Scientist: The target is UPF0235 protein EF813_06595, from Methanosarcinales: MTMSYENAIKSTGEDTIIDLDVTPGSKSTEVPSGYDEWRNRIRARLSAKAVGGKANKQLIKELSGIFGINQSLVRLSGETSTKKSVKLIGVAREDVIYALRPFLGADVADDCTK

The starting minibinder is: QQYETLEEFKRRYRRIMIRMFLRAWESFLESLREARSAEERAEAEANYRRVYRRFMRTYLRVMARSQ

Folding the sequences together gives this model.
Amino acid sequence: MTMSYENAIKSTGEDTIIDLDVTPGSKSTEVPSGYDEWRNRIRARLSAKAVGGKANKQLIKELSGIFGINQSLVRLSGETSTKKSVKLIGVAREDVIYALRPFLGADVADDCTK
Amino acid sequence: QQYETLEEFKRRYRRIMIRMFLRAWESFLESLREARSAEERAEAEANYRRVYRRFMRTYLRVMARSQ
């Protein structure tokens, strides 16, 4: 069995896709901020508002920093301002899982959120 | 899911984090090459410092579990 948040992380060729639940206009930025087991989405809170692409820009910046890649290698898509998928070009699924494990894994105290 | 030992986790985690750190460094160098002003260069440096601090804080916390 895989950890639950791993279900939001999918391999595609040499790239990885993460399914996200984004909350713009929050008091503070927290990426990742939890996992929604009901919808199989990794939560992200962004301080930027969902106006003029500002939240998307902040999300790209945060994700690029987490995985150590150029922002041009972070590709967003999604039907709504909150339900998004991100493609990480040239980042393996295993890398994504391990990079997020300190925040979302069962063996990390900060991962006690739902 | 629970068959990975702490030692196996740390070994894989270290390998992956070193790879990500090197990618972050290469990304920083590319940003410096593309910068057209001192302001853009300073922004690239500030961004790299923030990424570096984030990597190190998380990495050290994970590795502190090893004796």
């Amino acid at each position: 069995m895989t950890m639950s948040y791993e279900n939001a992380i999918k391999s595609t060729g040499e790239d990885t896709i993460i399914d996200l639940d984004v909350t713009p206009g929050s008091k503070s930025t927290e990426v990742p901020s939890g996992y929604d087991e009901w919808r199989n989405r990794i939560r992200a809170r962004l301080s930027a508002k969902a106006v003029g692409g500002k939240a998307n820009k902040q999300l790209i910046k945060e994700l690029s920093g987490i995985f150590g890649i150029n922002q041009s290698l972070v590709r967003l898509s999604g039907e709504t301002s909150t339900k998004k998928s991100v493609k990480l070009i040239g980042v393996a699924r295993e890398d994504v899982i391990y990079a997020l494990r300190p925040f979302l894994g069962a063996d990390v105290a900060d991962d006690c959120t739902k | 899911q629970q068959y990975e030992t702490l030692e196996e986790f740390k070994r894989r985690y270290r390998r992956i984090m070193i790879r990500m750190f090197l990618r972050a460094w290469e990304s920083f160098l590319e940003s410096l090459r593309e910068a057209r002003s001192a302001e853009e260069r300073a922004e690239a440096e500030a961004n790299y410092r923030r990424v570096y601090r984030r990597f190190m804080r998380t990495y050290l916390r994970v590795m502190a579990r090893s004796q």

Every structure and outcome here comes from prediction, with no measurement of binding.

What happens with tyrosine in place of the binder's Val62?

Colleague: The calculation strongly disfavors it. Val62, in the second helix, rests against the target's Pro102, while the mutant has no reliable placement. The ring is probably too bulky.

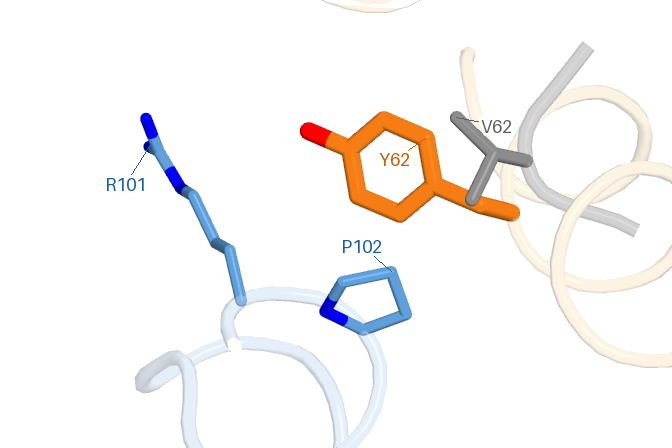
Tyrosine in place of Val62 near the target's Arg101 and Pro102, with the old side chain gray, the new one orange and target residues blue. Dashes in these pictures mark polar contacts in a single prediction; the text counts only contacts that most of the models share.

Scientist: And isoleucine in place of Met20, together with lysine in place of Arg61?

Colleague: The pair is predicted to be highly advantageous and becomes the running best. In the first helix, Ile20 keeps methionine's contact with the target's Phe67 but drops Ala99. Lys61 gives up arginine's salt bridge to the target's Asp110, while binder Arg15 gains one to Glu94. Neither substitution can be credited alone.

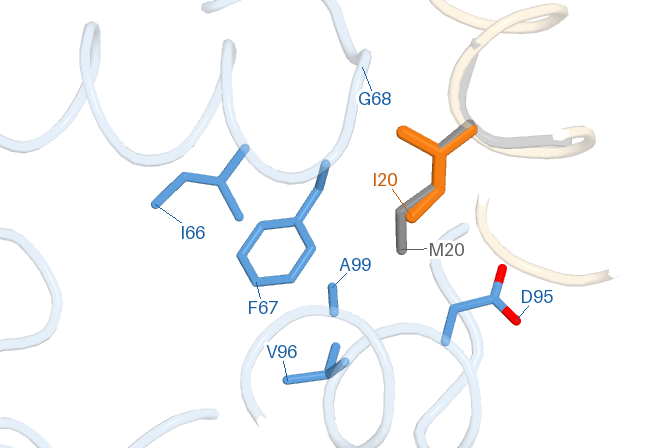
Isoleucine in place of Met20, with the target's Phe67 and Ala99.

Scientist: Building on that, what about glutamine in place of Glu4?

Colleague: It is predicted to be damaging. From the binder's opening loop, Glu4 hydrogen-bonds to the target's Tyr98 and pairs with Arg101. Neutral glutamine holds neither contact, suggesting that charge matters.

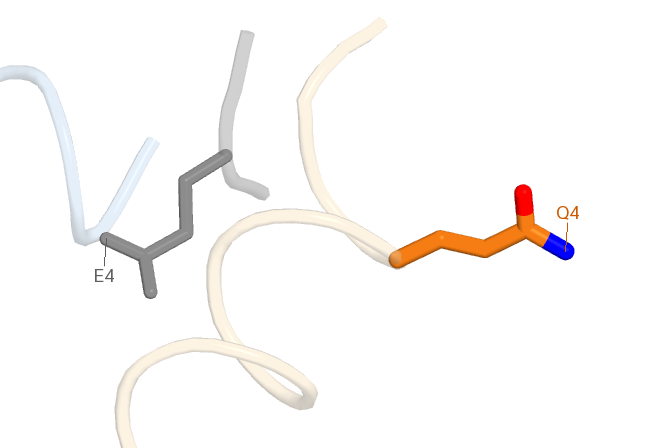
Glutamine in place of Glu4, with no target residue close enough to show.

Scientist: What about aspartate in place of Glu4?

Colleague: This too is disfavored. Aspartate keeps the charge but finds no lasting partner. It is one carbon shorter, so reach seems to matter as well.

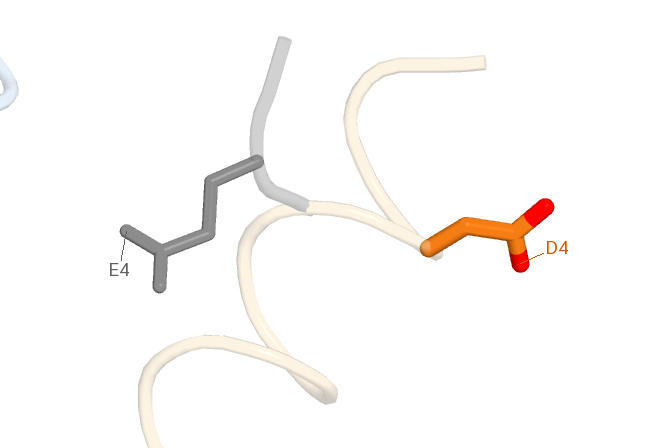
Aspartate in place of Glu4, with no target residue within drawing range.

Scientist: How does asparagine in place of Ile20 fare?

Colleague: It is predicted to be very damaging. Isoleucine lies against the target's Phe67, whereas the mutant cannot be docked with confidence. A polar amide probably suits that hydrophobic patch poorly.

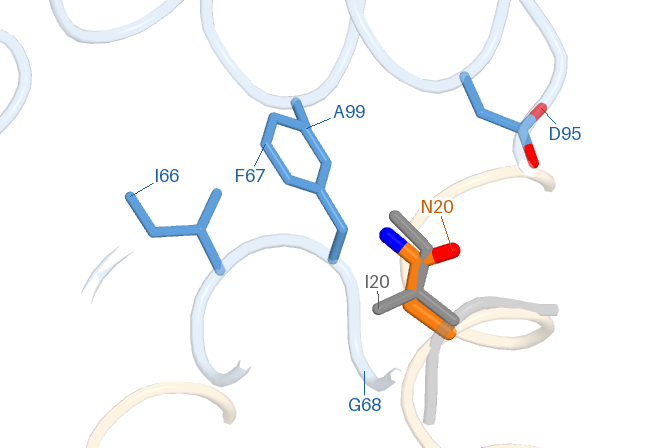
Asparagine in place of Ile20, overlaid on the earlier pose near the target's Phe67 and Ala99.

Scientist: And histidine in place of Ala24?

Colleague: The calculation weighs heavily against it. Ala24, in the first helix, sits against the target's Gly68, their backbones hydrogen-bonded. Histidine also reaches Ile69 and Asn70 and bonds to Asn70's backbone, but the binder shifts, losing the Gly68 bond and Arg15's salt bridge. Such a close approach may need a small residue.

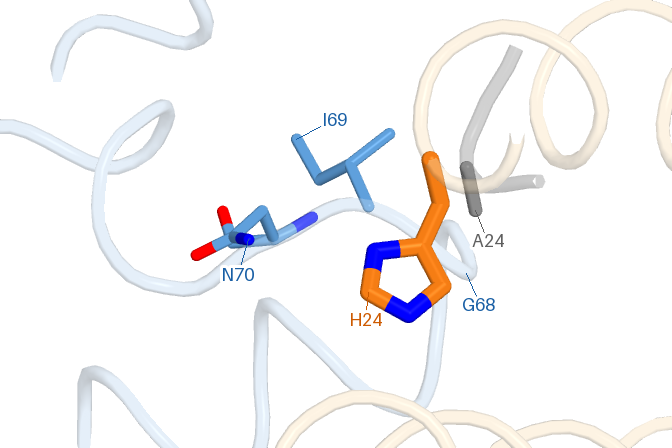
Histidine in place of Ala24, with the target's Gly68, Ile69 and Asn70.

Scientist: What does tyrosine in place of Phe9 do?

Colleague: It is disfavored. Phe9, early in the first helix, touches the target's Tyr98, Arg101 and Val108. Tyrosine keeps only the first two, so losing Val108 may be the cost.

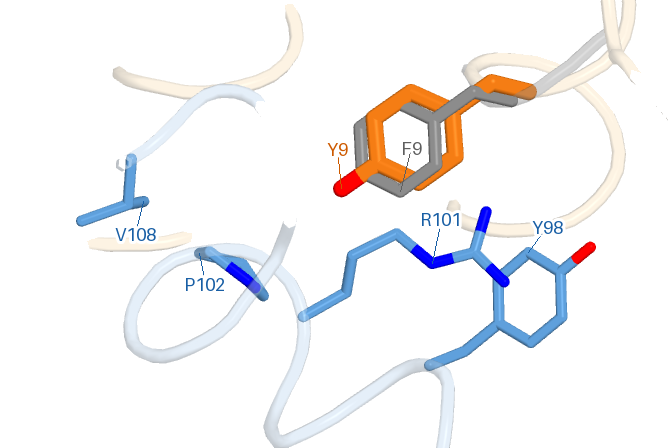
Tyrosine in place of Phe9, with the target's Tyr98, Arg101 and Val108.

Scientist: How about aspartate in place of Asn47?

Colleague: That is predicted to be advantageous and joins the running best. Asn47, in the second helix, only grazes the target's Lys61, whereas aspartate forms a salt bridge with it, a plausible source of the gain. The binder also shifts: its Glu43 pairs with the same lysine and its Arg50 with Glu62, while Arg23 loses its bridge to Asp95 and Ala24 its backbone bond.

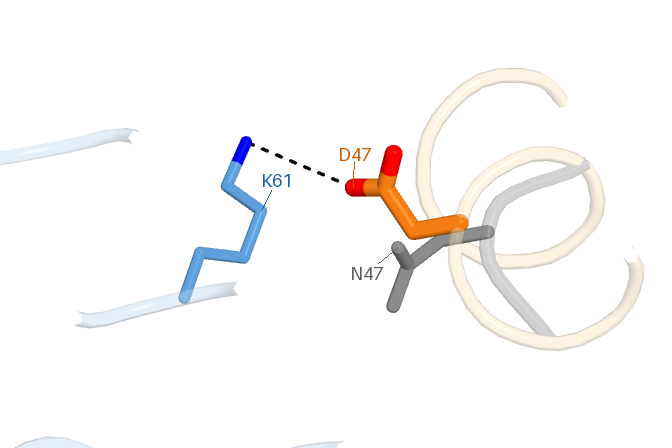
Aspartate in place of Asn47, with the target's Lys61.

Scientist: With Asp47 kept, what about aspartate in place of Phe9?

Colleague: The prediction is severely damaging. Phenylalanine lies against the target's Tyr98 and Arg101, while the mutant has no dependable pose. A possible charge pair with that arginine apparently cannot replace the ring.

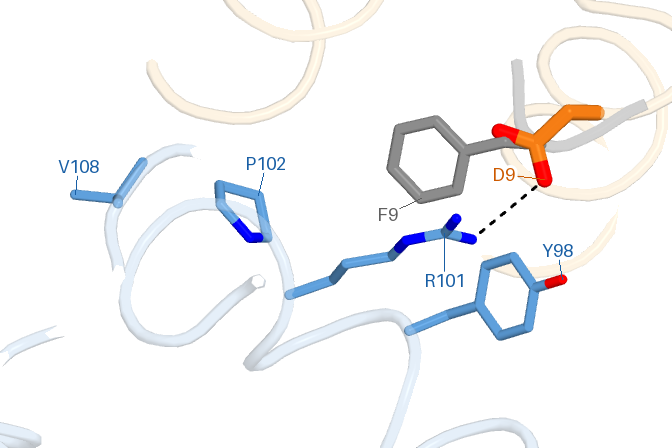
Aspartate in place of Phe9, with the target's Tyr98 and Arg101.

Scientist: And glutamine in place of Thr58?

Colleague: The calculation disfavors it. Thr58, in the second helix, nestles against the target's Pro102, Phe103 and Cys112. Glutamine retains only Phe103, and the binder moves, breaking the salt bridges of its Glu43 and Arg50. A compact side chain seems to fit better.

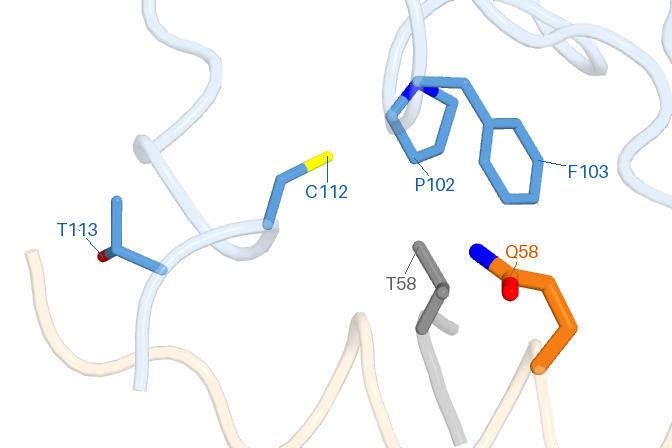
Glutamine in place of Thr58, with the target's Pro102, Phe103 and Cys112.

Scientist: What about proline in place of Arg54, with alanine in place of Phe55?

Colleague: Together they are strongly disfavored. Binder Arg54 pairs with the target's Glu30 and bonds to the backbone of Val31 and Pro32, while Phe55 touches Ile66 and Phe103. The mutant has no trustworthy placement. Proline may disrupt the second helix, but the two effects cannot be separated.

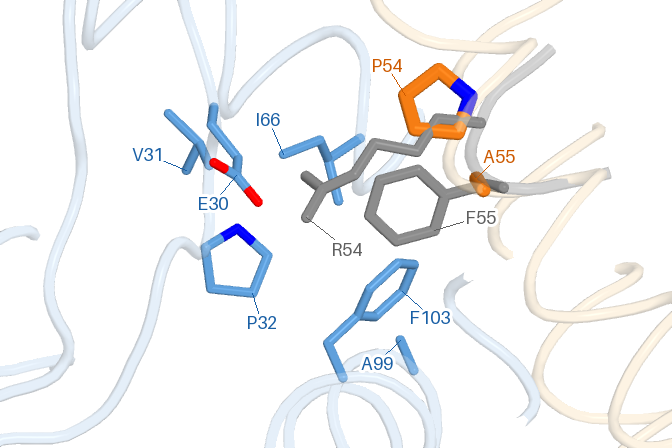
Proline in place of Arg54 and alanine in place of Phe55, overlaid on the earlier pose near the target's Glu30, Ile66 and Phe103.

Scientist: How does tryptophan in place of Arg23 do?

Colleague: It is predicted to be highly damaging. Arg23, in the first helix, lies against the target's Gly68, and with tryptophan the docking becomes uncertain. A broad, rigid ring may crowd that loop.

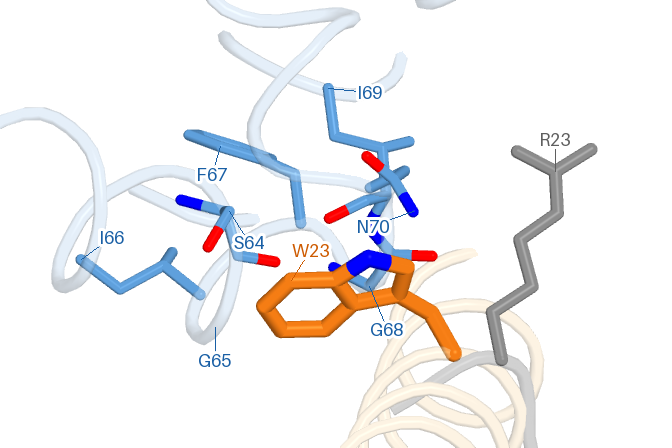
Tryptophan in place of Arg23, overlaid on the earlier pose near the target's Phe67, Gly68 and Ile69.

Scientist: And glutamine in place of Arg57?

Colleague: It is disfavored. Arg57, in the second helix, merely brushes the target's Lys114, and glutamine makes no persistent contact. The contacts don't explain this result.

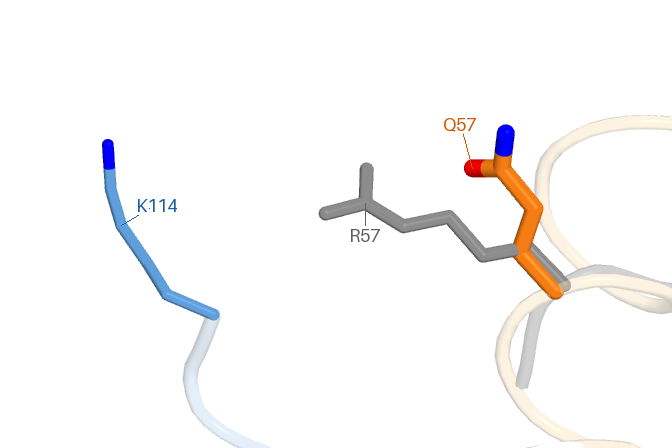
Glutamine in place of Arg57, with the target's Lys114.

Scientist: What about leucine in place of Tyr13?

Colleague: The calculation disfavors it by a wide margin. Tyr13, in the first helix, spans the target's Tyr98 and Pro102, while the mutant finds no convincing pose. Leucine may lack the flat surface to cover both rings.

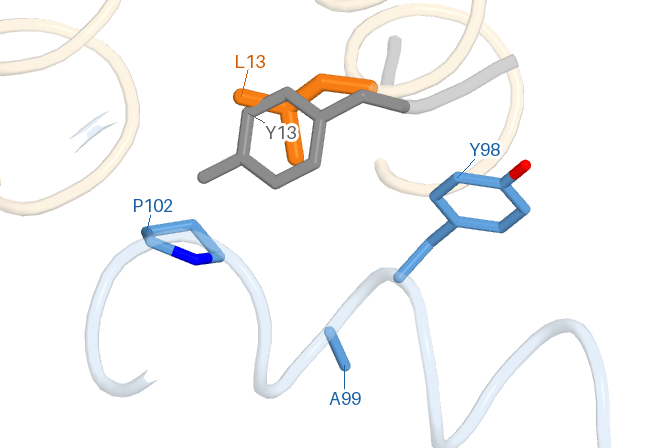
Leucine in place of Tyr13, with the target's Tyr98 and Pro102.

Scientist: And asparagine in place of Phe55?

Colleague: This is favored and becomes the running best. Binder residue 55 trades contact with the target's Ile66 and Phe103 for a hydrogen bond to Gly65's backbone. Binder Arg23 regains Asp95 and Ala24 its backbone bond, though Glu43's salt bridge and some hydrophobic contacts go. The smaller, polar residue may let the helices seat better.

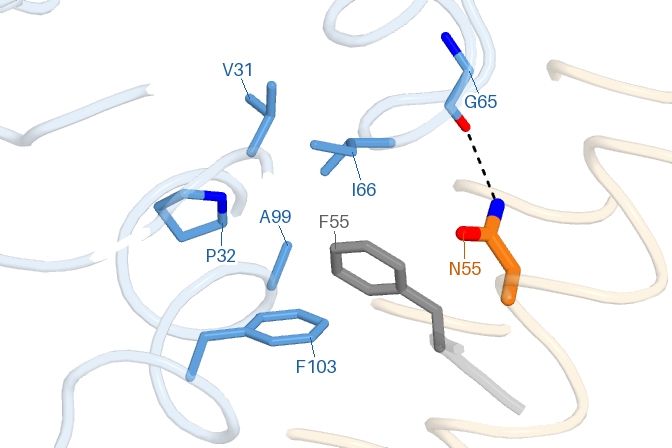
Asparagine in place of Phe55, with the target's Gly65, Ile66 and Phe103.

Scientist: From there, what about valine in place of Tyr13?

Colleague: It is predicted to be very damaging. Tyrosine's contacts with the target's Tyr98 and Pro102 give way to an unreliable pose, as with leucine. Hydrophobicity alone seems insufficient here.

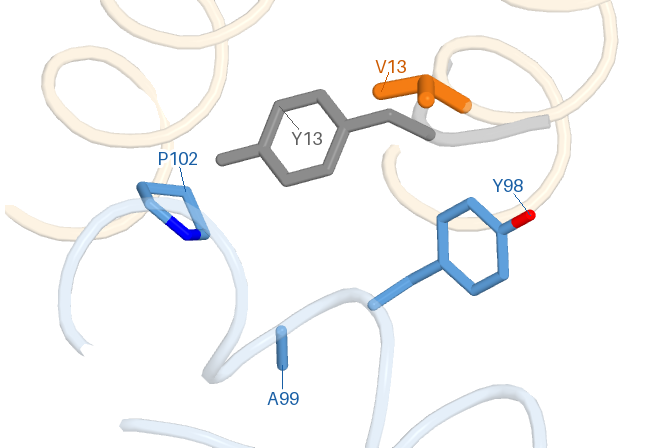
Valine in place of Tyr13, with the target's Tyr98 and Pro102.

Scientist: How about alanine in place of Val51?

Colleague: Alanine is predicted to be advantageous and is carried forward. Both residues touch the target's Gly65 from the second helix, but the smaller one may allow a closer fit. Binder Met17 now meets the target's Ala99, Ser27 bonds to Asn70's backbone, and Arg50 no longer sits near the like-charged Lys61.

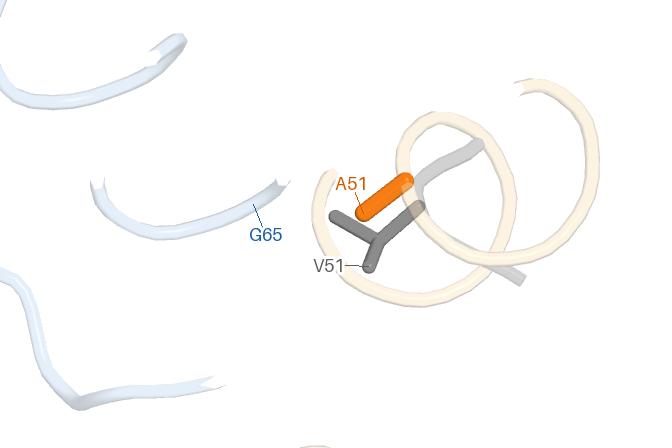
Alanine in place of Val51, with the target's Gly65.

Scientist: What does tyrosine in place of Phe9 do in this running best?

Colleague: It is predicted to be tolerated, with no real gain, so phenylalanine stays. Both rings touch the target's Tyr98 and Arg101. Phe9 no longer has a Val108 contact to lose, which may explain the difference from before.

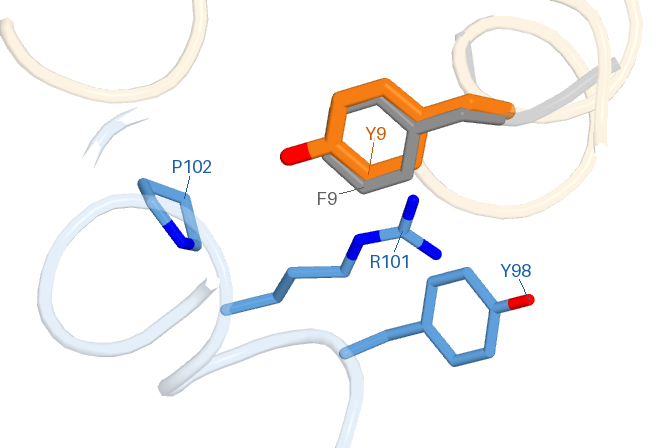
Tyrosine in place of Phe9, with the target's Tyr98, Arg101 and Pro102.

Scientist: And glutamate in place of Arg23?

Colleague: It is strongly disfavored. Arg23 now pairs with the target's Asp95, bonds to Phe67's backbone and touches Gly68 and Ile69. Glutamate keeps none of this, probably repelled by Asp95. The binder shifts, and even its distant Glu4 loses hold.

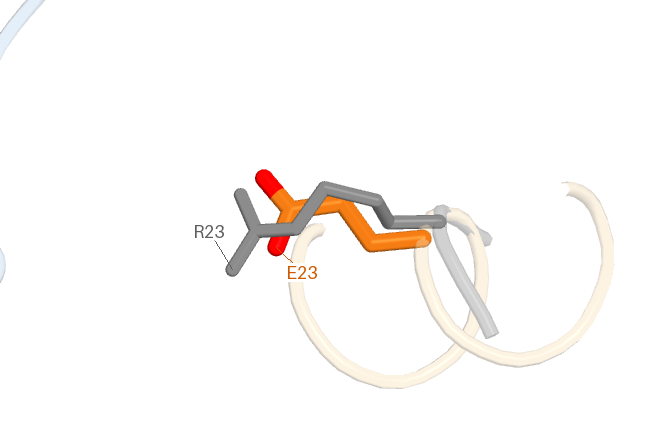
Glutamate in place of Arg23, with no target residue near enough to show.

Scientist: Which design is best overall?

Colleague: The one with Ile20, Asp47, Ala51, Asn55 and Lys61. The calculation favors it greatly over the start and is confident of its interface. Its sequence is: QQYETLEEFKRRYRRIMIRIFLRAWESFLESLREARSAEERAEAEADYRRAYRRNMRTYLKVMARSQ

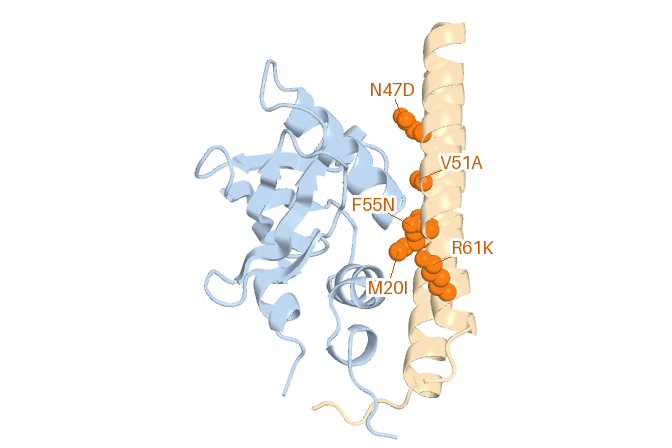
The final complex, with the target pale blue, the binder pale orange and the changed side chains as orange spheres.

Scientist: So what does this target want from a binder?

Colleague: The predictions favor aromatic rings at binder positions 9 and 13, against the target's Tyr98, Arg101 and Pro102, and a hydrophobic residue at 20, against Phe67. They favor complementary charges: glutamate at 4 for the target's Arg101, aspartate at 47 for its Lys61 and arginine at 23 for its Asp95. Binder Arg15, Arg19 and Arg54 also meet acidic partners, though none is tested alone.

Where the target presents bare backbone, at Gly65 and Gly68, the preference is for alanine at binder positions 24 and 51 and a hydrogen-bonding asparagine at 55. Compact Thr58 and Val62 suit the target's Pro102.

The predictions advise against enlarging binder residues 24, 58 or 62, removing the rings at 9 or 13, and making 20 polar. They also disfavor shortening or neutralizing Glu4, glutamine at 57, and tryptophan or an acid at 23.